User: A phenylalanine, closely followed by proline and arginine, marks the tail of my target, a PilZ domain-containing protein from Pseudomonas.

Target: MRQFLRHPSELPVELVERKHAFLPKLRLHNISLGGVACNSSKAFRRGTAVELHIPVLGEQARCAGVVAWCRKQADDYLVGITFLDEDSLFRARMVEQVCQIEQYRQQCEEQSGHALPVEEIAQEWVDQHAADFPRFP

Starting minibinder: QREQEIALLRRKLDYLSERASKFKDDDDDDENSYRQTIVKILLVLARAEMKYLEEEADSNSNHDDDDDEFEREVRNMKRLQRLIRLVQKQ

Model: The binder meets that residue, F133, with its second helix, while its third lies against target F90 and M94. All structures and shifts in binding here are computed, and none is confirmed by measurement.

User: Is the Y52→F variant a weaker or stronger partner?

Model: Neither, by prediction. Y52, in helix 2, has no steady contact. Without the hydroxyl, the ring rests on target F133 and P134, to no evident benefit.

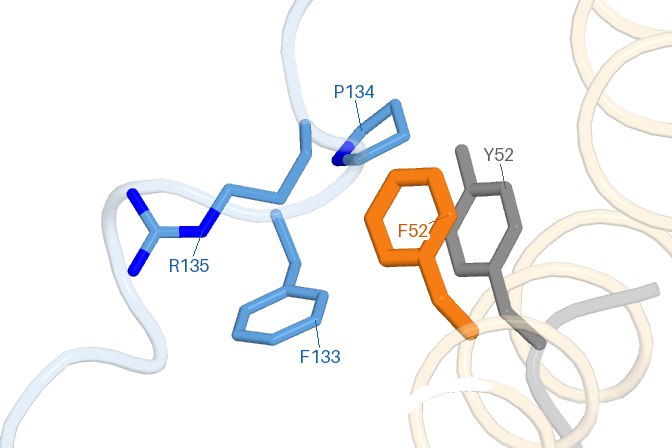
Y52→F near target F133 and P134, with the old side chain gray, the new one orange and target residues blue. These views use one predicted model apiece and draw its polar contacts as dashes; the discussion ignores those that don't recur across predictions.

User: Determine whether binding rises after R35→Q.

Model: No, predicted binding stays flat. This helix 2 arginine only grazes target V56, so glutamine gives up little by losing touch.

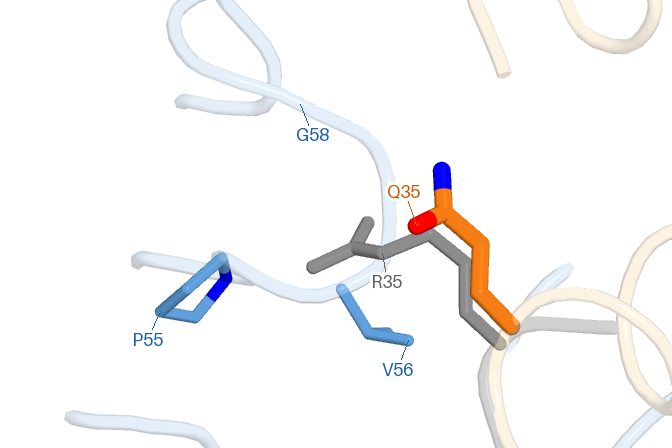
R35→Q near target P55, V56 and G58.

User: Would you expect I41→L/V44→Y/R79→L/Q90→E to destabilise the complex?

Model: Yes, likely severely, and no reliable pose emerges. In the baseline, I41 sits on target V98, I101 and V118, and V44 on E119, A122 and Q123. Binder R79 and Q90 hydrogen-bond to the target's backbone. Disturbing these together may be too much, but no single change can be blamed.

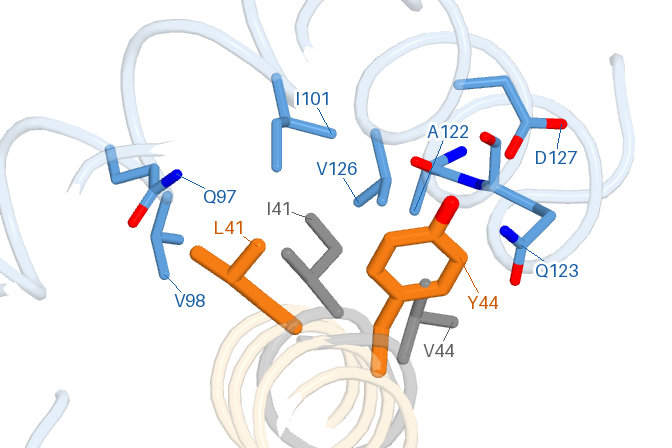
I41→L/V44→Y laid onto the earlier pose, near target V98, I101, A122 and Q123.

User: Help me understand how E49→I affects recognition of the target.

Model: Recognition is predicted to improve, making this the new baseline. Both side chains meet target F133 from helix 2, but a hydrocarbon plausibly suits that ring better than a carboxylate. Binder L45 moves from target Q97 to F133, and binder E69 pairs with target R135, although binder R79 leaves target F136.

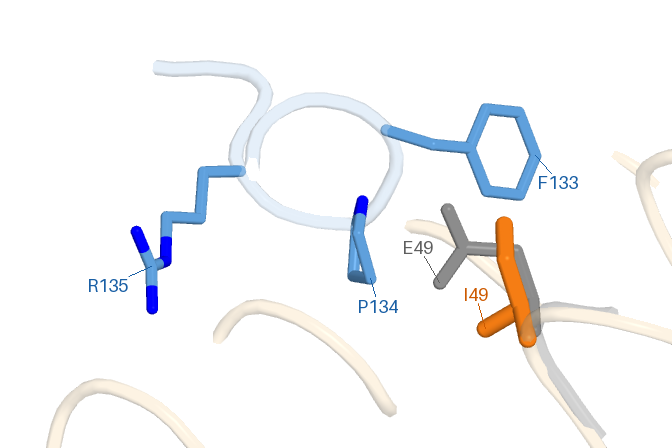
E49→I near target F133, P134 and R135.

User: What is your verdict on Y34→K?

Model: Neutral; modelled binding is flat. The helix 2 tyrosine leans on target V56, whereas lysine merely brushes E10, suggesting the ring is dispensable.

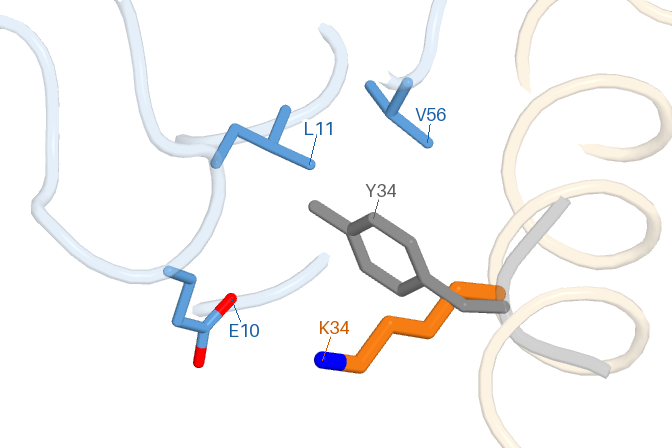
Y34→K near target E10, L11 and V56.

User: Does T37→R make a weaker or stronger partner?

Model: Apparently neither, as computed. Arginine keeps threonine's contact from helix 2 to target V118 and adds a salt bridge to E102. It also approaches the target's positive R105, which may cancel the gain.

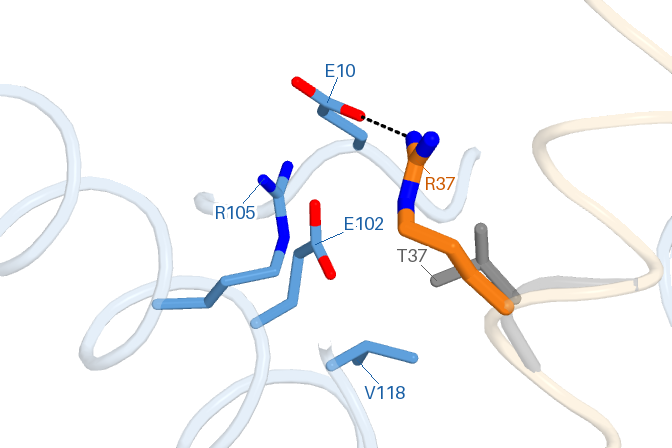
T37→R near target E102, R105 and V118.

User: Does binding rise after Y34→K/I41→W/L42→V/Q90→I?

Model: No, predicted binding falls sharply. W41 reaches beyond isoleucine's contacts to target R105, I121 and A122, but the pose shifts and binder K40 loses target V118 and E119. The shorter V42 hardly reaches target V98, and I90 loses target G58. Y34→K is neutral alone, so I suspect the reshaped middle of helix 2.

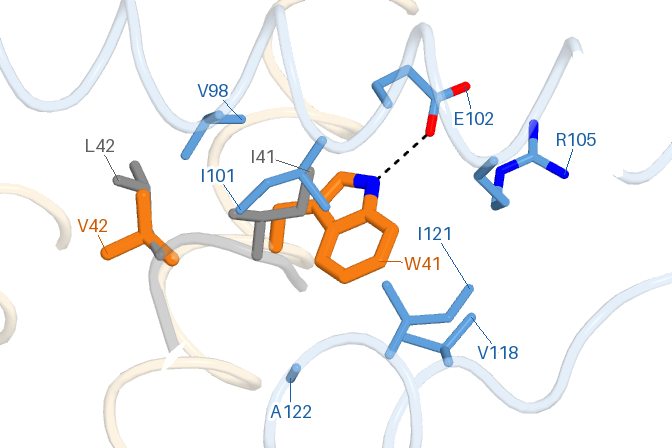
I41→W/L42→V near target V98, I101, E102 and V118.

User: Would Q4→G destabilise the complex?

Model: No, predicted stability holds. Glycine can weaken a helix, but this position is near the start of helix 1, and neither residue engages the target.

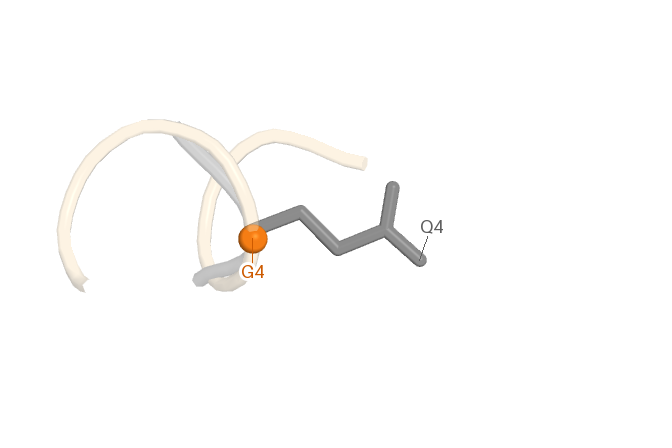
Q4→G, with no target residue close enough to draw.

User: I wonder how Y34→H/L45→M/E73→A/L80→Y affects recognition.

Model: Recognition is predicted to suffer. M45 trades leucine's nonpolar partners, target I101 and F133, for polar Q97, a plausible cost though not an isolated one. H34 barely reaches target V56, and A73 loses a faint contact with the target's tail. Y80 keeps leucine's contacts with target F90 and M94.

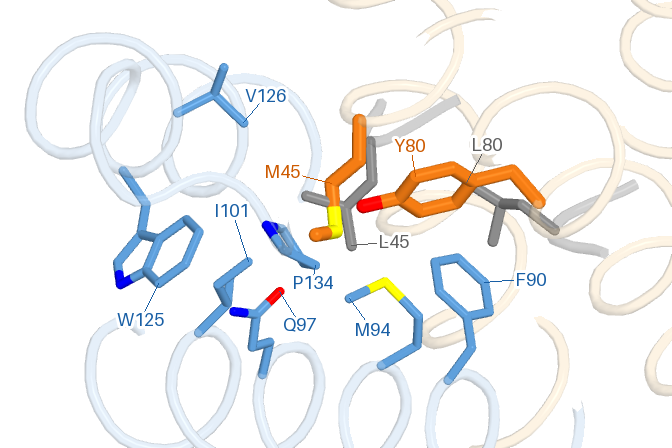
L45→M/L80→Y near target F90, M94, Q97 and I101.

User: What verdict would you give L86→V?

Model: Neutral; computed binding is level. Late in helix 3, leucine skims target L57, Q60, A61 and R91. The smaller valine settles on L57, with no clear advantage.

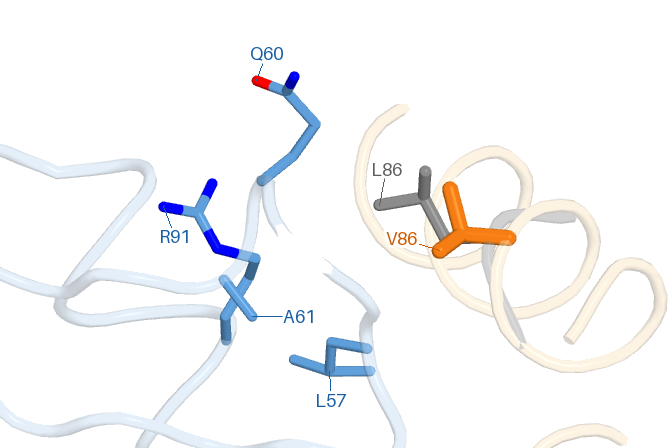
L86→V near target L57, Q60, A61 and R91.

User: Is the E69→D variant weaker or stronger?

Model: Neither, the prediction suggests. The shorter acid in helix 3 loses the salt bridge to target R135, so that pairing seems to contribute little.

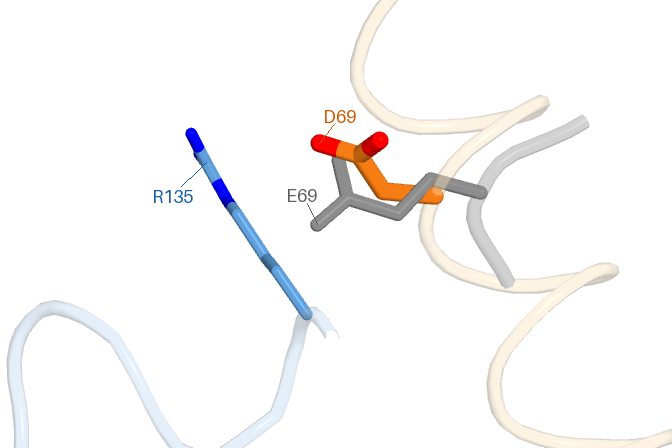
E69→D near target R135.

User: Determine whether binding rises after L42→I/V44→F/N76→I/L83→Y.

Model: No, modelled binding drops steeply. I42 leaves target V98 for V56, and F44 leaves E119 for V126. In helix 3, I76 loses target F90 and Y83 reaches it, while binder L80 loses target M94. Bulkier side chains may pry both helices from their seats, though the changes cannot be separated.

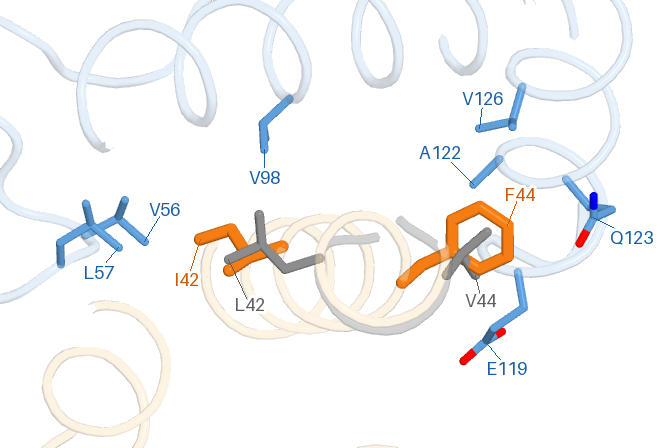
V44→F/L42→I near target V56, V98, A122 and V126.

User: Would you expect K40→H to destabilise the complex?

Model: No, I expect similar stability. The helix 2 lysine lies against target V118 and E119. Histidine loses V118 but hydrogen-bonds to E119, perhaps an even trade.

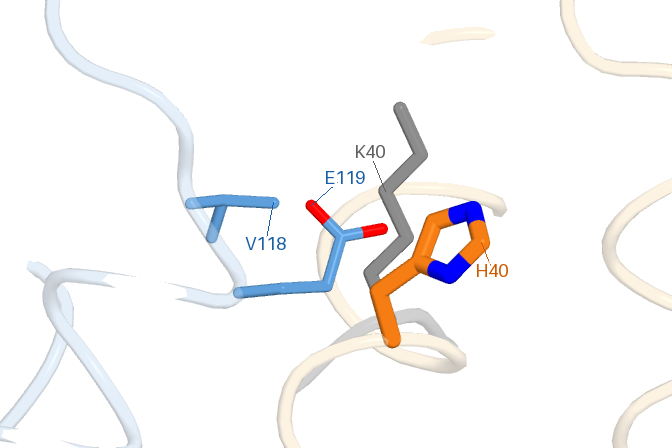
K40→H near target V118 and E119.

User: How does K78→R affect recognition?

Model: It looks essentially the same in the prediction. This helix 3 position keeps its positive charge, and neither side chain has a lasting target contact.

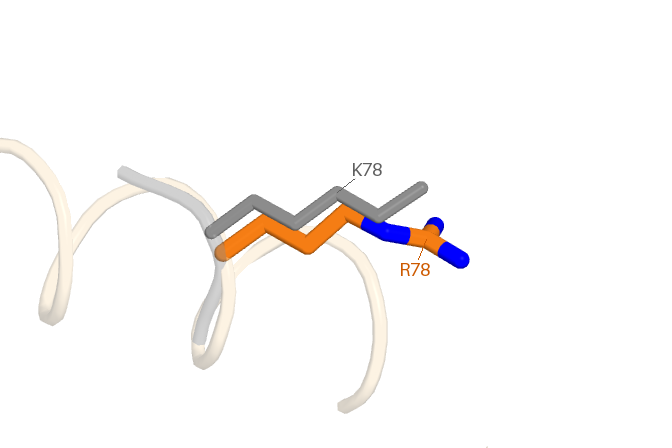
K78→R, with no target residue within drawing range.

User: And your verdict on Y34→S?

Model: Neutral; predicted binding is unchanged. Serine gives up the contact with target V56 entirely. As with lysine, losing the ring seems to cost little.

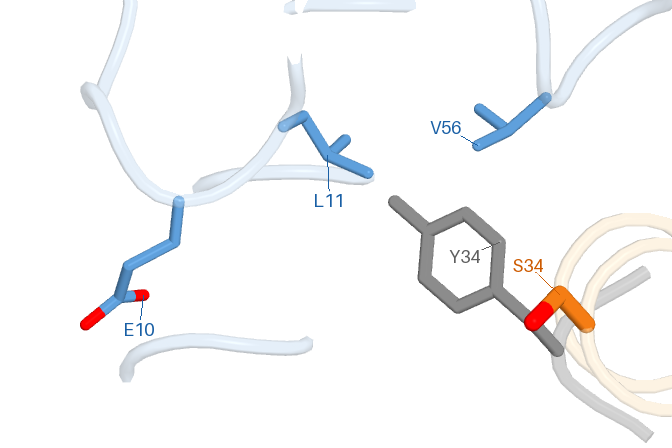
Y34→S near target E10, L11 and V56.

User: Is Q90→E a weaker or stronger partner?

Model: Apparently neither, by prediction. The binder's last residue touches target L57 and G58 as glutamine and lets go as glutamate. This change alone therefore seems unlikely to explain the collapse in round three.

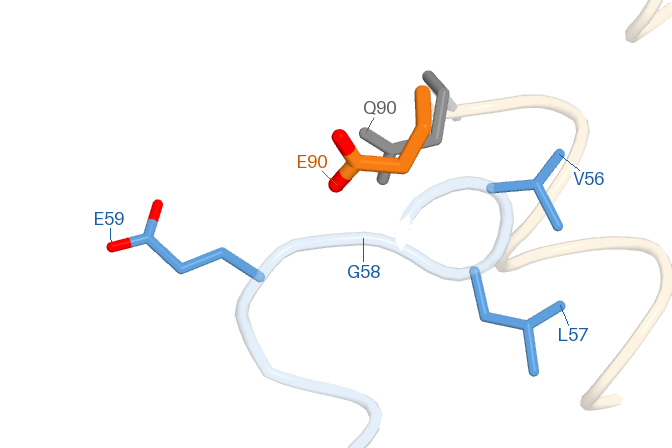
Q90→E near target L57 and G58.

User: Does binding rise after E69→F?

Model: No, computed binding stays flat. Phenylalanine removes the salt bridge to target R135 and finds no replacement. As with aspartate, the bridge appears optional.

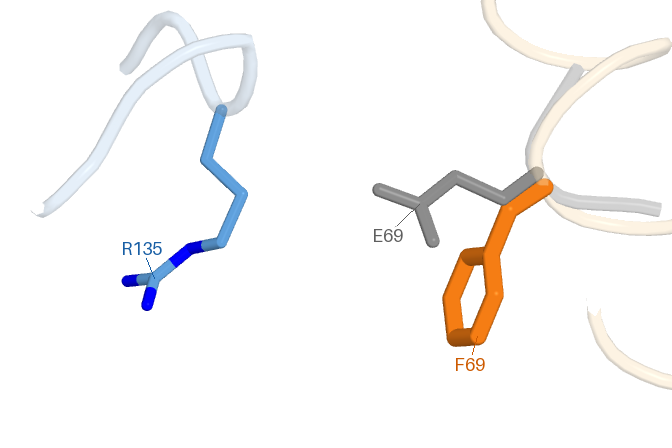
E69→F near target R135.

User: Would K40→R/R79→A/L83→V/L86→K destabilise the complex?

Model: Yes, the predicted destabilisation is large, and the pose shifts. R40 keeps lysine's partners and forms a salt bridge with target E119, but all three new helix 3 residues lose touch. A79 gives up target F90 and salt bridges to E86 and D87, V83 leaves L57 and M94, and K86 loses leucine's light contacts. That combined loss is the likely cause.

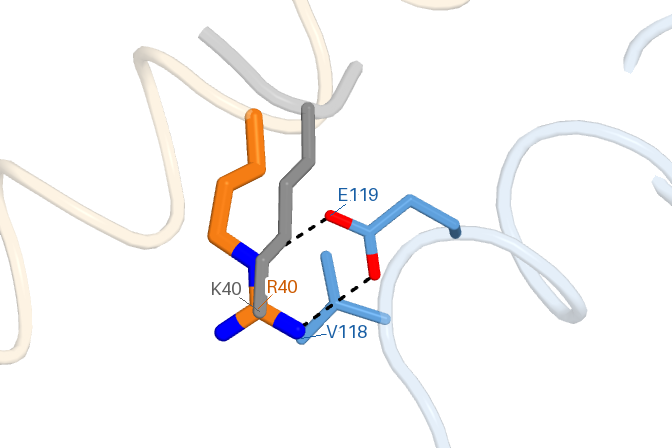
K40→R near target V118 and E119.

User: Help me understand how D28→T/N32→S/A48→R/L83→M affects recognition.

Model: Recognition is predicted to improve, and all four changes carry forward. R48 keeps alanine's contact with target F133 and extends to V126. M83 keeps target L57 and M94 and adds F90 and R91. Long, flexible side chains may fill these spaces without crowding. Positions 28, in a loop, and 32, in helix 2, have no steady target contact before or after, but no change is tested alone.

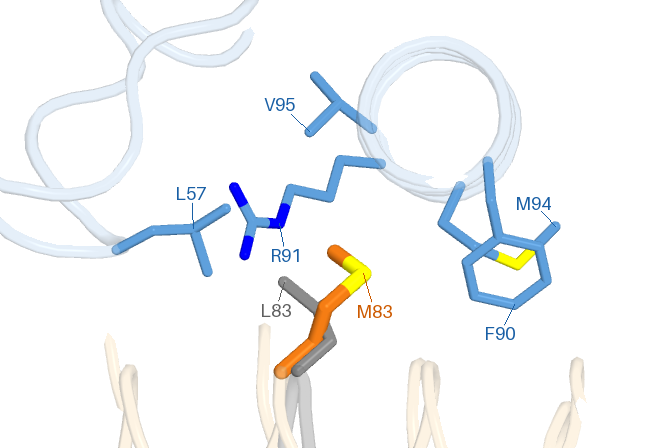
L83→M near target L57, F90, R91 and M94.

User: Which design comes out best, and what does this target want?

Model: The best predicted binder is the starting design with D28→T/N32→S/A48→R/E49→I/L83→M, and its interface is modelled with confidence.

Final design: QREQEIALLRRKLDYLSERASKFKDDDTDDESSYRQTIVKILLVLARRIMKYLEEEADSNSNHDDDDDEFEREVRNMKRLQRMIRLVQKQ

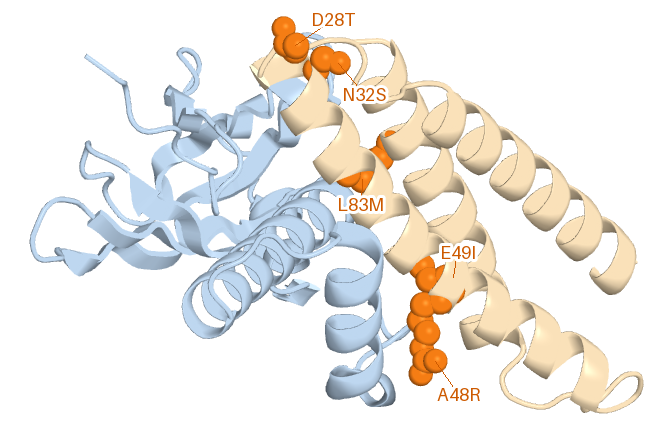
The final complex, with the target pale blue, the binder pale orange and side chains that differ from the start as orange spheres.

The predictions favor a largely nonpolar interface across two helices. In helix 2, keep the moderately sized I41, L42, V44 and L45 against target V98, I101, V118 and A122. Near target F133 and P134, isoleucine is preferred to glutamate at 49, the only gain traced to a single change, and arginine fits at 48. In helix 3, the favored arrangement has L80 and M83 over target F90 and M94, with R79 facing target E86 and D87.

Binder positions 34, 35, 37, 40, 52, 69, 86 and 90 tolerate the single changes tried, and an added salt bridge does not guarantee a predicted gain. Avoid combinations that put large aromatics at 41 or 44, pull position 45 off target I101 and F133, or shorten 79 and 83, bearing in mind that these warnings all come from grouped changes.